Changing a minibinder against the mannitol-specific phosphotransferase enzyme IIA component

The target is the bacterial mannitol-specific phosphotransferase enzyme IIA component.

Target sequence: MAIITAALVRLNAVAESKEDAIKMAGDLLVQAGRVAPAYVEGMLARERTMSTYMGNGVAIPHGEFENRADIFETGISVVQIPAGIVWEDEERAYLVIGIAAKADEHITVLSNLAEVVEEEENVALLVQTTDPQVIIERLDRPVEEV

Starting binder sequence: SELIKKIRRIIRKILFFKLEIVEGTLLIAVDLRERIADALENGDAEGYDEEELKELDEILEKIQKEAEKERAEVRKIIKDFEELVEKYN

All structures and binding outcomes here are computed predictions, not laboratory measurements.

Round 1 makes the binder changes E23V/L56K/K76E, which, per the model, probably enhance recognition of the target. Glu23, in the binder's first helix, packs on target Phe65 and hydrogen-bonds to its backbone. Valine keeps only the packing, and a nonpolar group may suit that ring better. Positions 56 and 76, in the second helix, make no steady contact, but no change is tested alone. This becomes the working design.

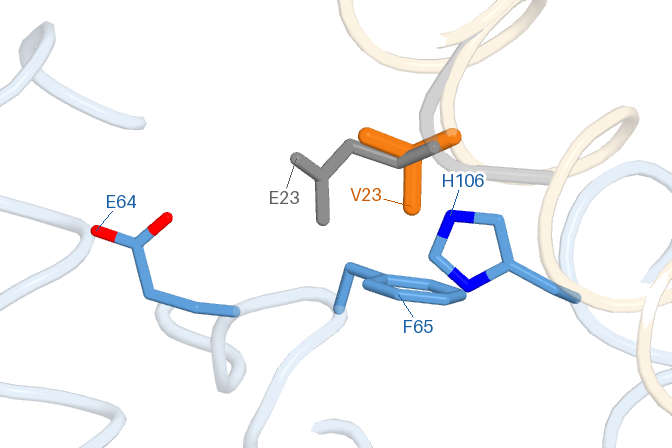
E23V beside target Glu64, Phe65 and His106, with the old side chain gray, the new one orange and target residues blue. Dashes in these pictures mark polar contacts in a single prediction; some don't hold up in repeat predictions, and the text doesn't count them.

Round 2 tries R8E/F16I/E20F, which the model suggests greatly hinders recognition. No reliable complex emerges. In the working design, binder Glu20 forms a salt bridge with target Arg46 and hydrogen bonds with His62 and His106, which phenylalanine cannot replace. Binder Phe16 packs on target Thr52, Met54, Ile60 and His62, a surface isoleucine may be too small to cover, while R8E puts an acid near target Asp89.

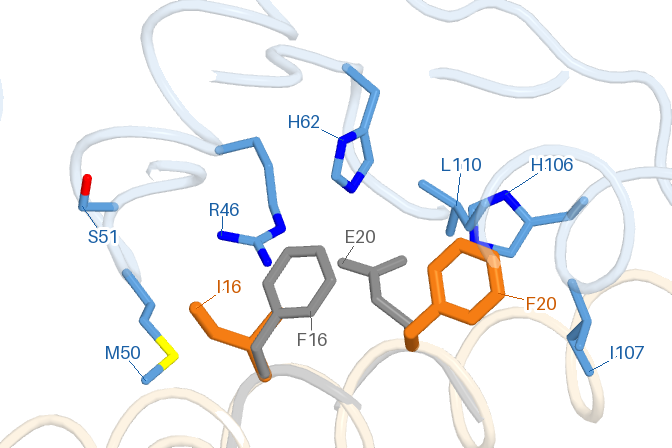
E20F and F16I laid onto the earlier pose, near target Arg46, Met50, His62 and His106.

In round 3, the modeled complex suggests that F16L/F17W/V23Y/D31W loosens binding. Leu16 keeps target Thr52 and Met54 but loses Ile60 and His62, and Trp17 leaves target Met54 for Leu110 and Ala114. Tyr23 and Trp31 reach additional target residues, so broader contact does not guarantee a better prediction.

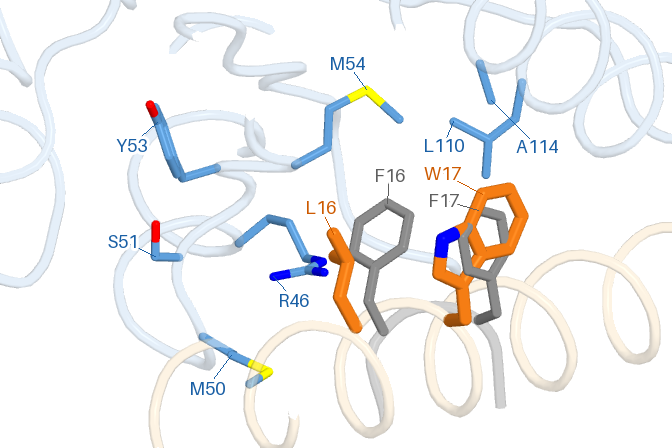
F16L and F17W with target residues including Met50, Met54, Leu110 and Ala114.

For R12S/R71M, in round 4, little effect on affinity is expected. Ser12 gives up salt bridges to target Glu88 and Asp89 and only grazes Met50. Met71 trades bridges to target Glu64 and Glu66 for packing on Phe65, while binder Arg75 picks up Glu66. These adjustments may offset the losses, and neither arginine appears indispensable. The working design stays.

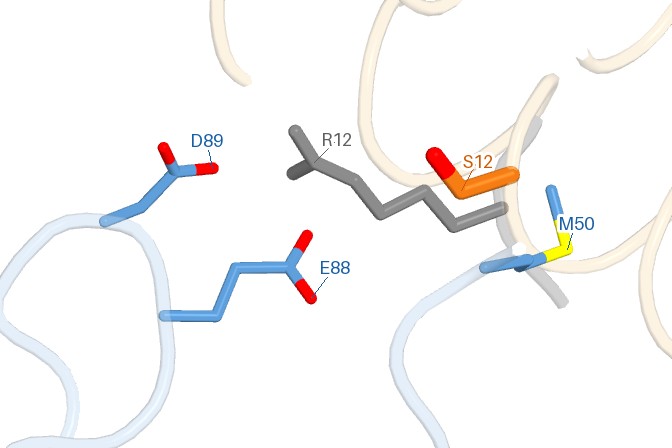
R12S beside target Met50, Glu88 and Asp89.

The predicted effect of R9K/R12V/E20K/R71Y, in round 5, is strongly negative, and the model cannot place the binder confidently. Lys9 keeps the charge that pairs with target Glu91, whereas Val12 and Tyr71 lose theirs. Since round 4 tolerates losing both those arginines, suspicion falls on Lys20, which would bring a positive charge to target Arg46.

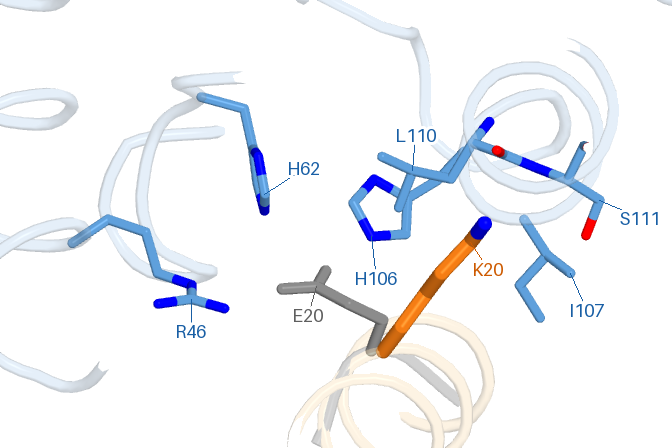
E20K laid onto the earlier pose, near target Arg46, His62 and His106.

Round 6 introduces F16I/E20Q/R75M/I78T, which probably impairs recognition severely, per the model. The binding pose is uncertain. Glutamine has the length of Glu20 but no charge for target Arg46, and Met75 cannot bridge to target Glu64. Ile16 and Thr78 shrink side chains that pack on target Met54 and Met50, respectively. Any of these losses could contribute.

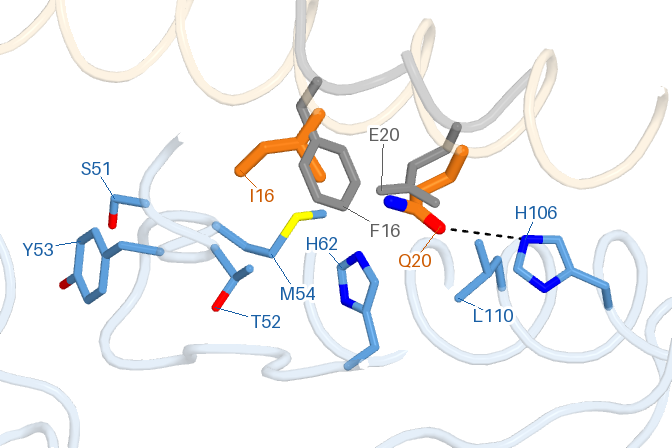
F16I and E20Q near target Thr52, Met54, His62 and His106.

In round 7, the model suggests that E20D/V23M/R71K greatly hinders recognition. Asp20 keeps its bonds to target Arg46, His62 and His106 but no longer packs on His62. Met23 spreads from target Phe65 onto His62, Glu64 and His106, and Lys71 holds Glu66 but releases Glu64. The shorter acid may fit less well, though these modest shifts do not explain so large a decline.

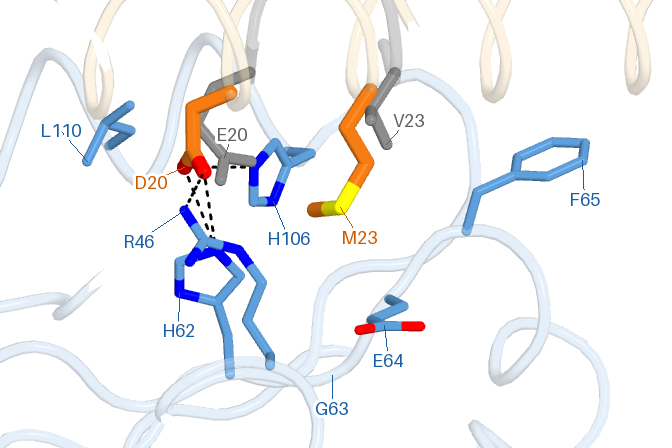
E20D and V23M with target Arg46, His62, Phe65 and His106.

Round 8 tests E20N/I78M, and the modeled complex suggests looser binding. Asn20 still contacts target His106 and Leu110 but loses Arg46 and His62, as might be expected of a shorter, neutral side chain. Binder Phe16 and Phe17 also slip off target Thr52 and Met54, respectively. Met78 adds packing on target Thr49, apparently without compensating.

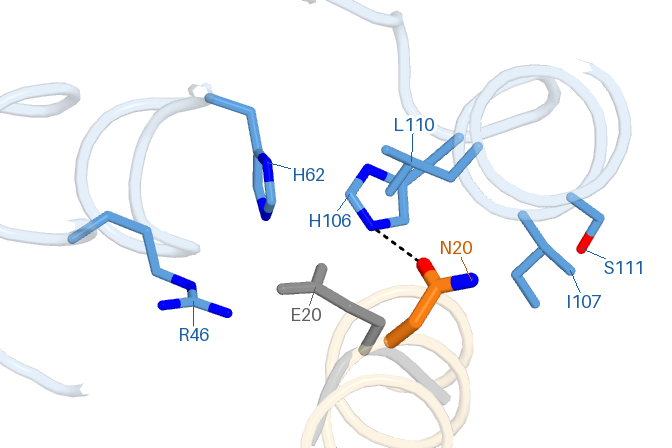
E20N beside target Arg46, His62, His106 and Leu110.

The expected effect on affinity of R12N/L15Y/R71N/R75K, in round 9, is highly detrimental. Asn12 retains only a hydrogen bond to target Glu88, Asn71 loses steady contact, and Lys75 merely brushes target Glu64 and Glu66. Tyr15 packs on target Met50, as leucine does. Unlike round 4, this leaves the Glu64 and Glu66 pair without a firm partner, which may matter.

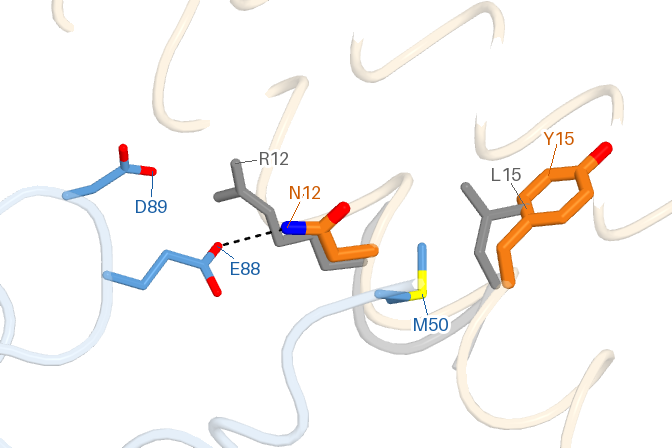
R12N and L15Y near target Met50, Glu88 and Asp89.

In round 10, the predicted effect of F17Y/L19E on binding is negative. Phe17 packs on target Met54, whereas the more polar tyrosine hardly reaches it. Leu19 lies lightly against target Arg46 and Thr49, but glutamate there approaches target Glu64, plausibly causing repulsion.

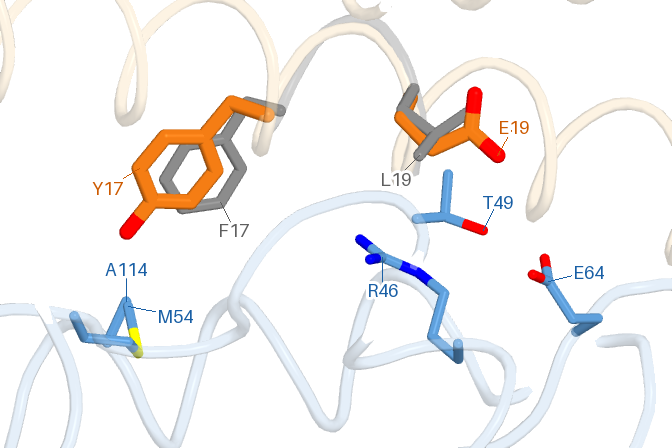
F17Y and L19E with target Arg46, Thr49, Met54, Glu64 and Ala114.

Round 11 makes K18I/E83D, which, per the model, probably enhances recognition. Neither position, one in each helix, touches the target steadily before or after, so contacts do not explain the gain. Both changes enter the working design.

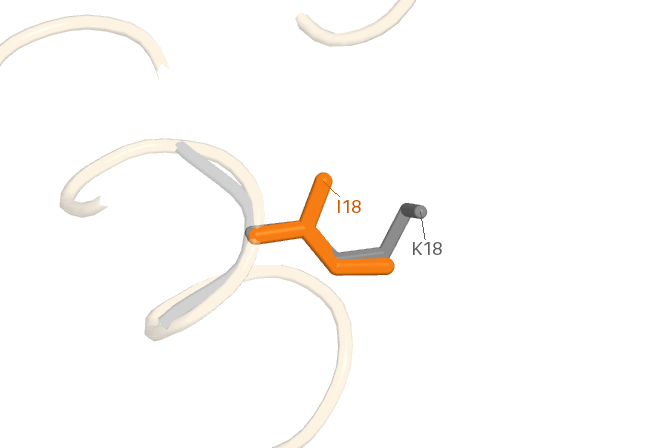
K18I, with no target residue close enough to be drawn.

For round 12, the model suggests that F17L/V23H/V30M greatly hinders recognition. It finds no dependable pose. Leu17 removes the ring that rests on target Met54, while His23 and Met30 replace compact valines on target Phe65. Larger side chains may crowd that site.

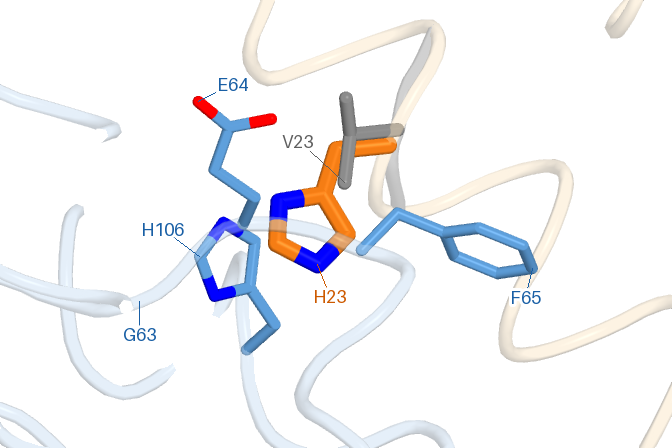
V23H near target Gly63, Glu64, Phe65 and His106.

In round 13, the modeled complex suggests that T25I/E34K/E58K/A72E tightens binding. Thr25 and Glu34 only skim target Ile107 and Arg68, and none of the four new residues makes steady contact. Elsewhere, binder Arg9 gains a hydrogen bond to the backbone of target Tyr53 and a salt bridge with Glu88, so the benefit may be indirect. All four changes are carried forward.

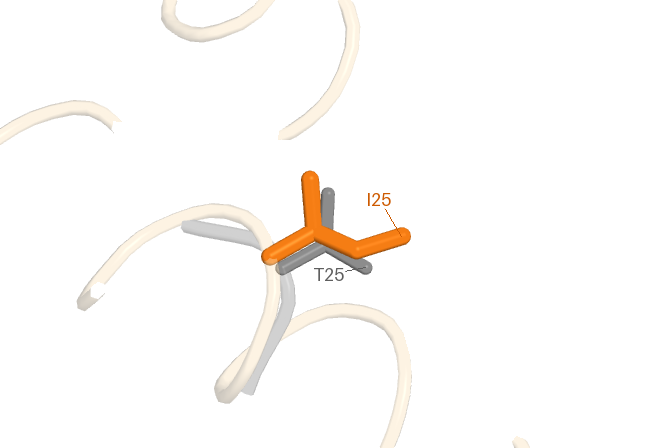
T25I, with no target residue near enough to be shown.

Round 14 tries V23H/A29I/A39L/I78M, with a highly detrimental expected effect on affinity. His23 adds packing on target Glu64 and His106 and a hydrogen bond to the latter. Met78 stays on target Met50, and positions 29 and 39 remain out of contact. However, binder Arg8 loses target Asp89, and Arg9 loses its two new bonds. Bulk at position 23 may shift the helix.

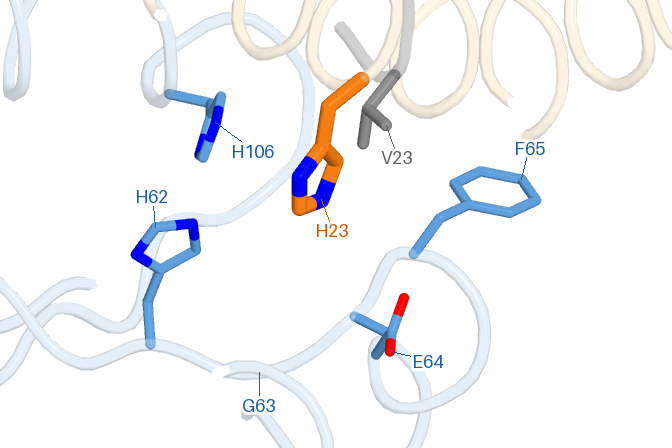
V23H beside target His62, Glu64, Phe65 and His106.

The predicted effect of R12I/L26Y, in round 15, is strongly negative, with no trustworthy pose. Ile12 cannot pair with target Glu88 and Asp89, and Tyr26 enlarges a leucine that packs on target Phe65. Serine is tolerated at position 12 in round 4, so crowding by tyrosine or the branched shape of isoleucine may matter more than the lost charge.

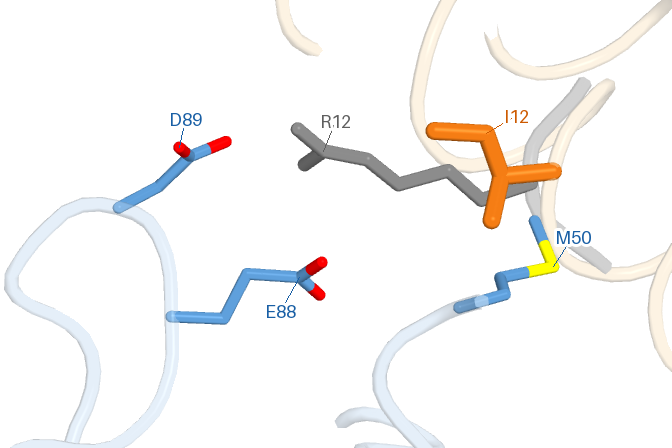
R12I laid onto the earlier pose, near target Met50, Glu88 and Asp89.

Round 16 introduces R9Q/E20Q/L26V/L27E, which the model says probably impairs recognition severely. The binder's placement is unresolved. Gln9 and Gln20 lack the charges that pair with target Glu88 and Arg46, and Val26 shortens a side chain on target Phe65. Leu27 packs among target Phe65, Arg68, Ala103 and His106, where glutamate could be costly to bury.

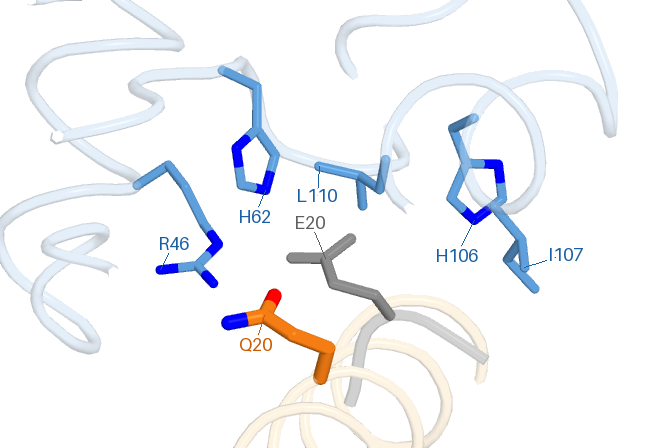
E20Q near target Arg46, His62, His106 and Leu110.

In round 17, the model suggests that R12G/L19Q/I21V greatly hinders recognition. Gly12 loses both salt bridges and scarcely meets target Met50, while Gln19 and Val21 remain marginal contacts. Binder Arg9 also loses its bonds to target Tyr53 and Glu88, and Lys13 its bridge to Glu118. Glycine may destabilize the helix more than serine does.

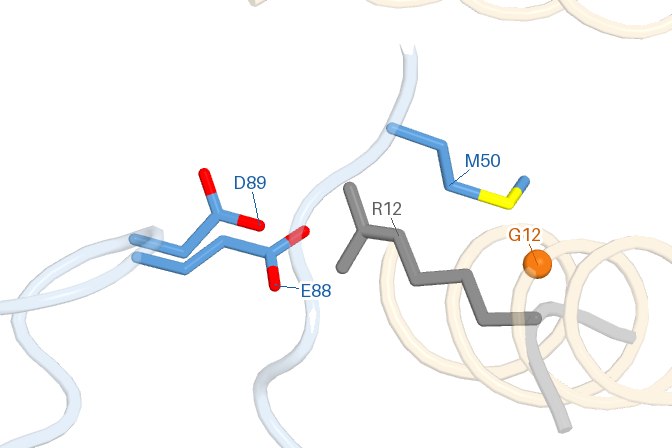
R12G beside target Met50, Glu88 and Asp89.

For I21M/L26V/I28A/R71F, in round 18, modeling suggests much looser binding. No convincing complex forms. Ile21 and Ile28 are peripheral, lying near target Ile107 and Ala103, respectively. Val26 may fall short of target Phe65, and Phe71 cannot bridge to Glu64 and Glu66, although methionine is tolerated there in round 4. The cause cannot be isolated.

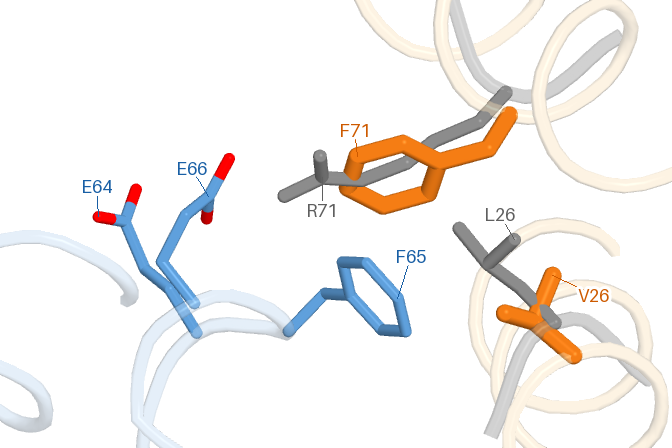
R71F and L26V near target Glu64, Phe65 and Glu66.

The best design is the one from round 13, which also carries the changes from rounds 1 and 11. Its interface is modeled with confidence, and it is predicted to bind far better than the starting design.

Final binder sequence: SELIKKIRRIIRKILFFILEIVVGILLIAVDLRKRIADALENGDAEGYDEEELKEKDKILEKIQKEAEKEREEVREIIKDFEDLVEKYN

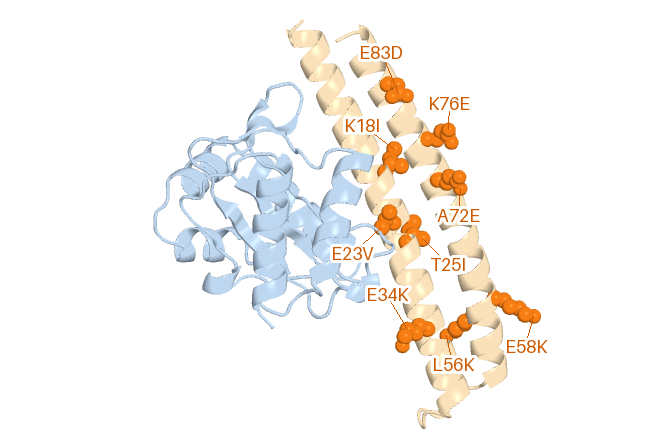
The final complex, with the target pale blue, the binder pale orange and side chains that differ from the start as orange spheres.

The predictions favor a binder whose first helix carries most of the interface, with glutamate at position 20 facing target Arg46, His62 and His106. Every variant replacing it fares worse, even with aspartate, though each includes other changes. They also favor phenylalanines at 16 and 17 against target Met54 and its surroundings, and aliphatic side chains around target Phe65: valine at 23 and 30, leucine at 26 and 27. Binder Leu15 and Ile78 cover target Met50.

At the edges, the predictions favor positive charge, with binder Arg8, Arg9 and Arg12 facing target Glu88 and Asp89, Lys13 facing Glu118, and Arg71 and Arg75 facing Glu64 and Glu66. Some of these bridges appear dispensable, and changes away from the interface can help. The features to avoid, judging from changes made in combination, are bulk at 23, an acid at 19 or 27, glycine at 12, and the loss of both Arg71 and Arg75.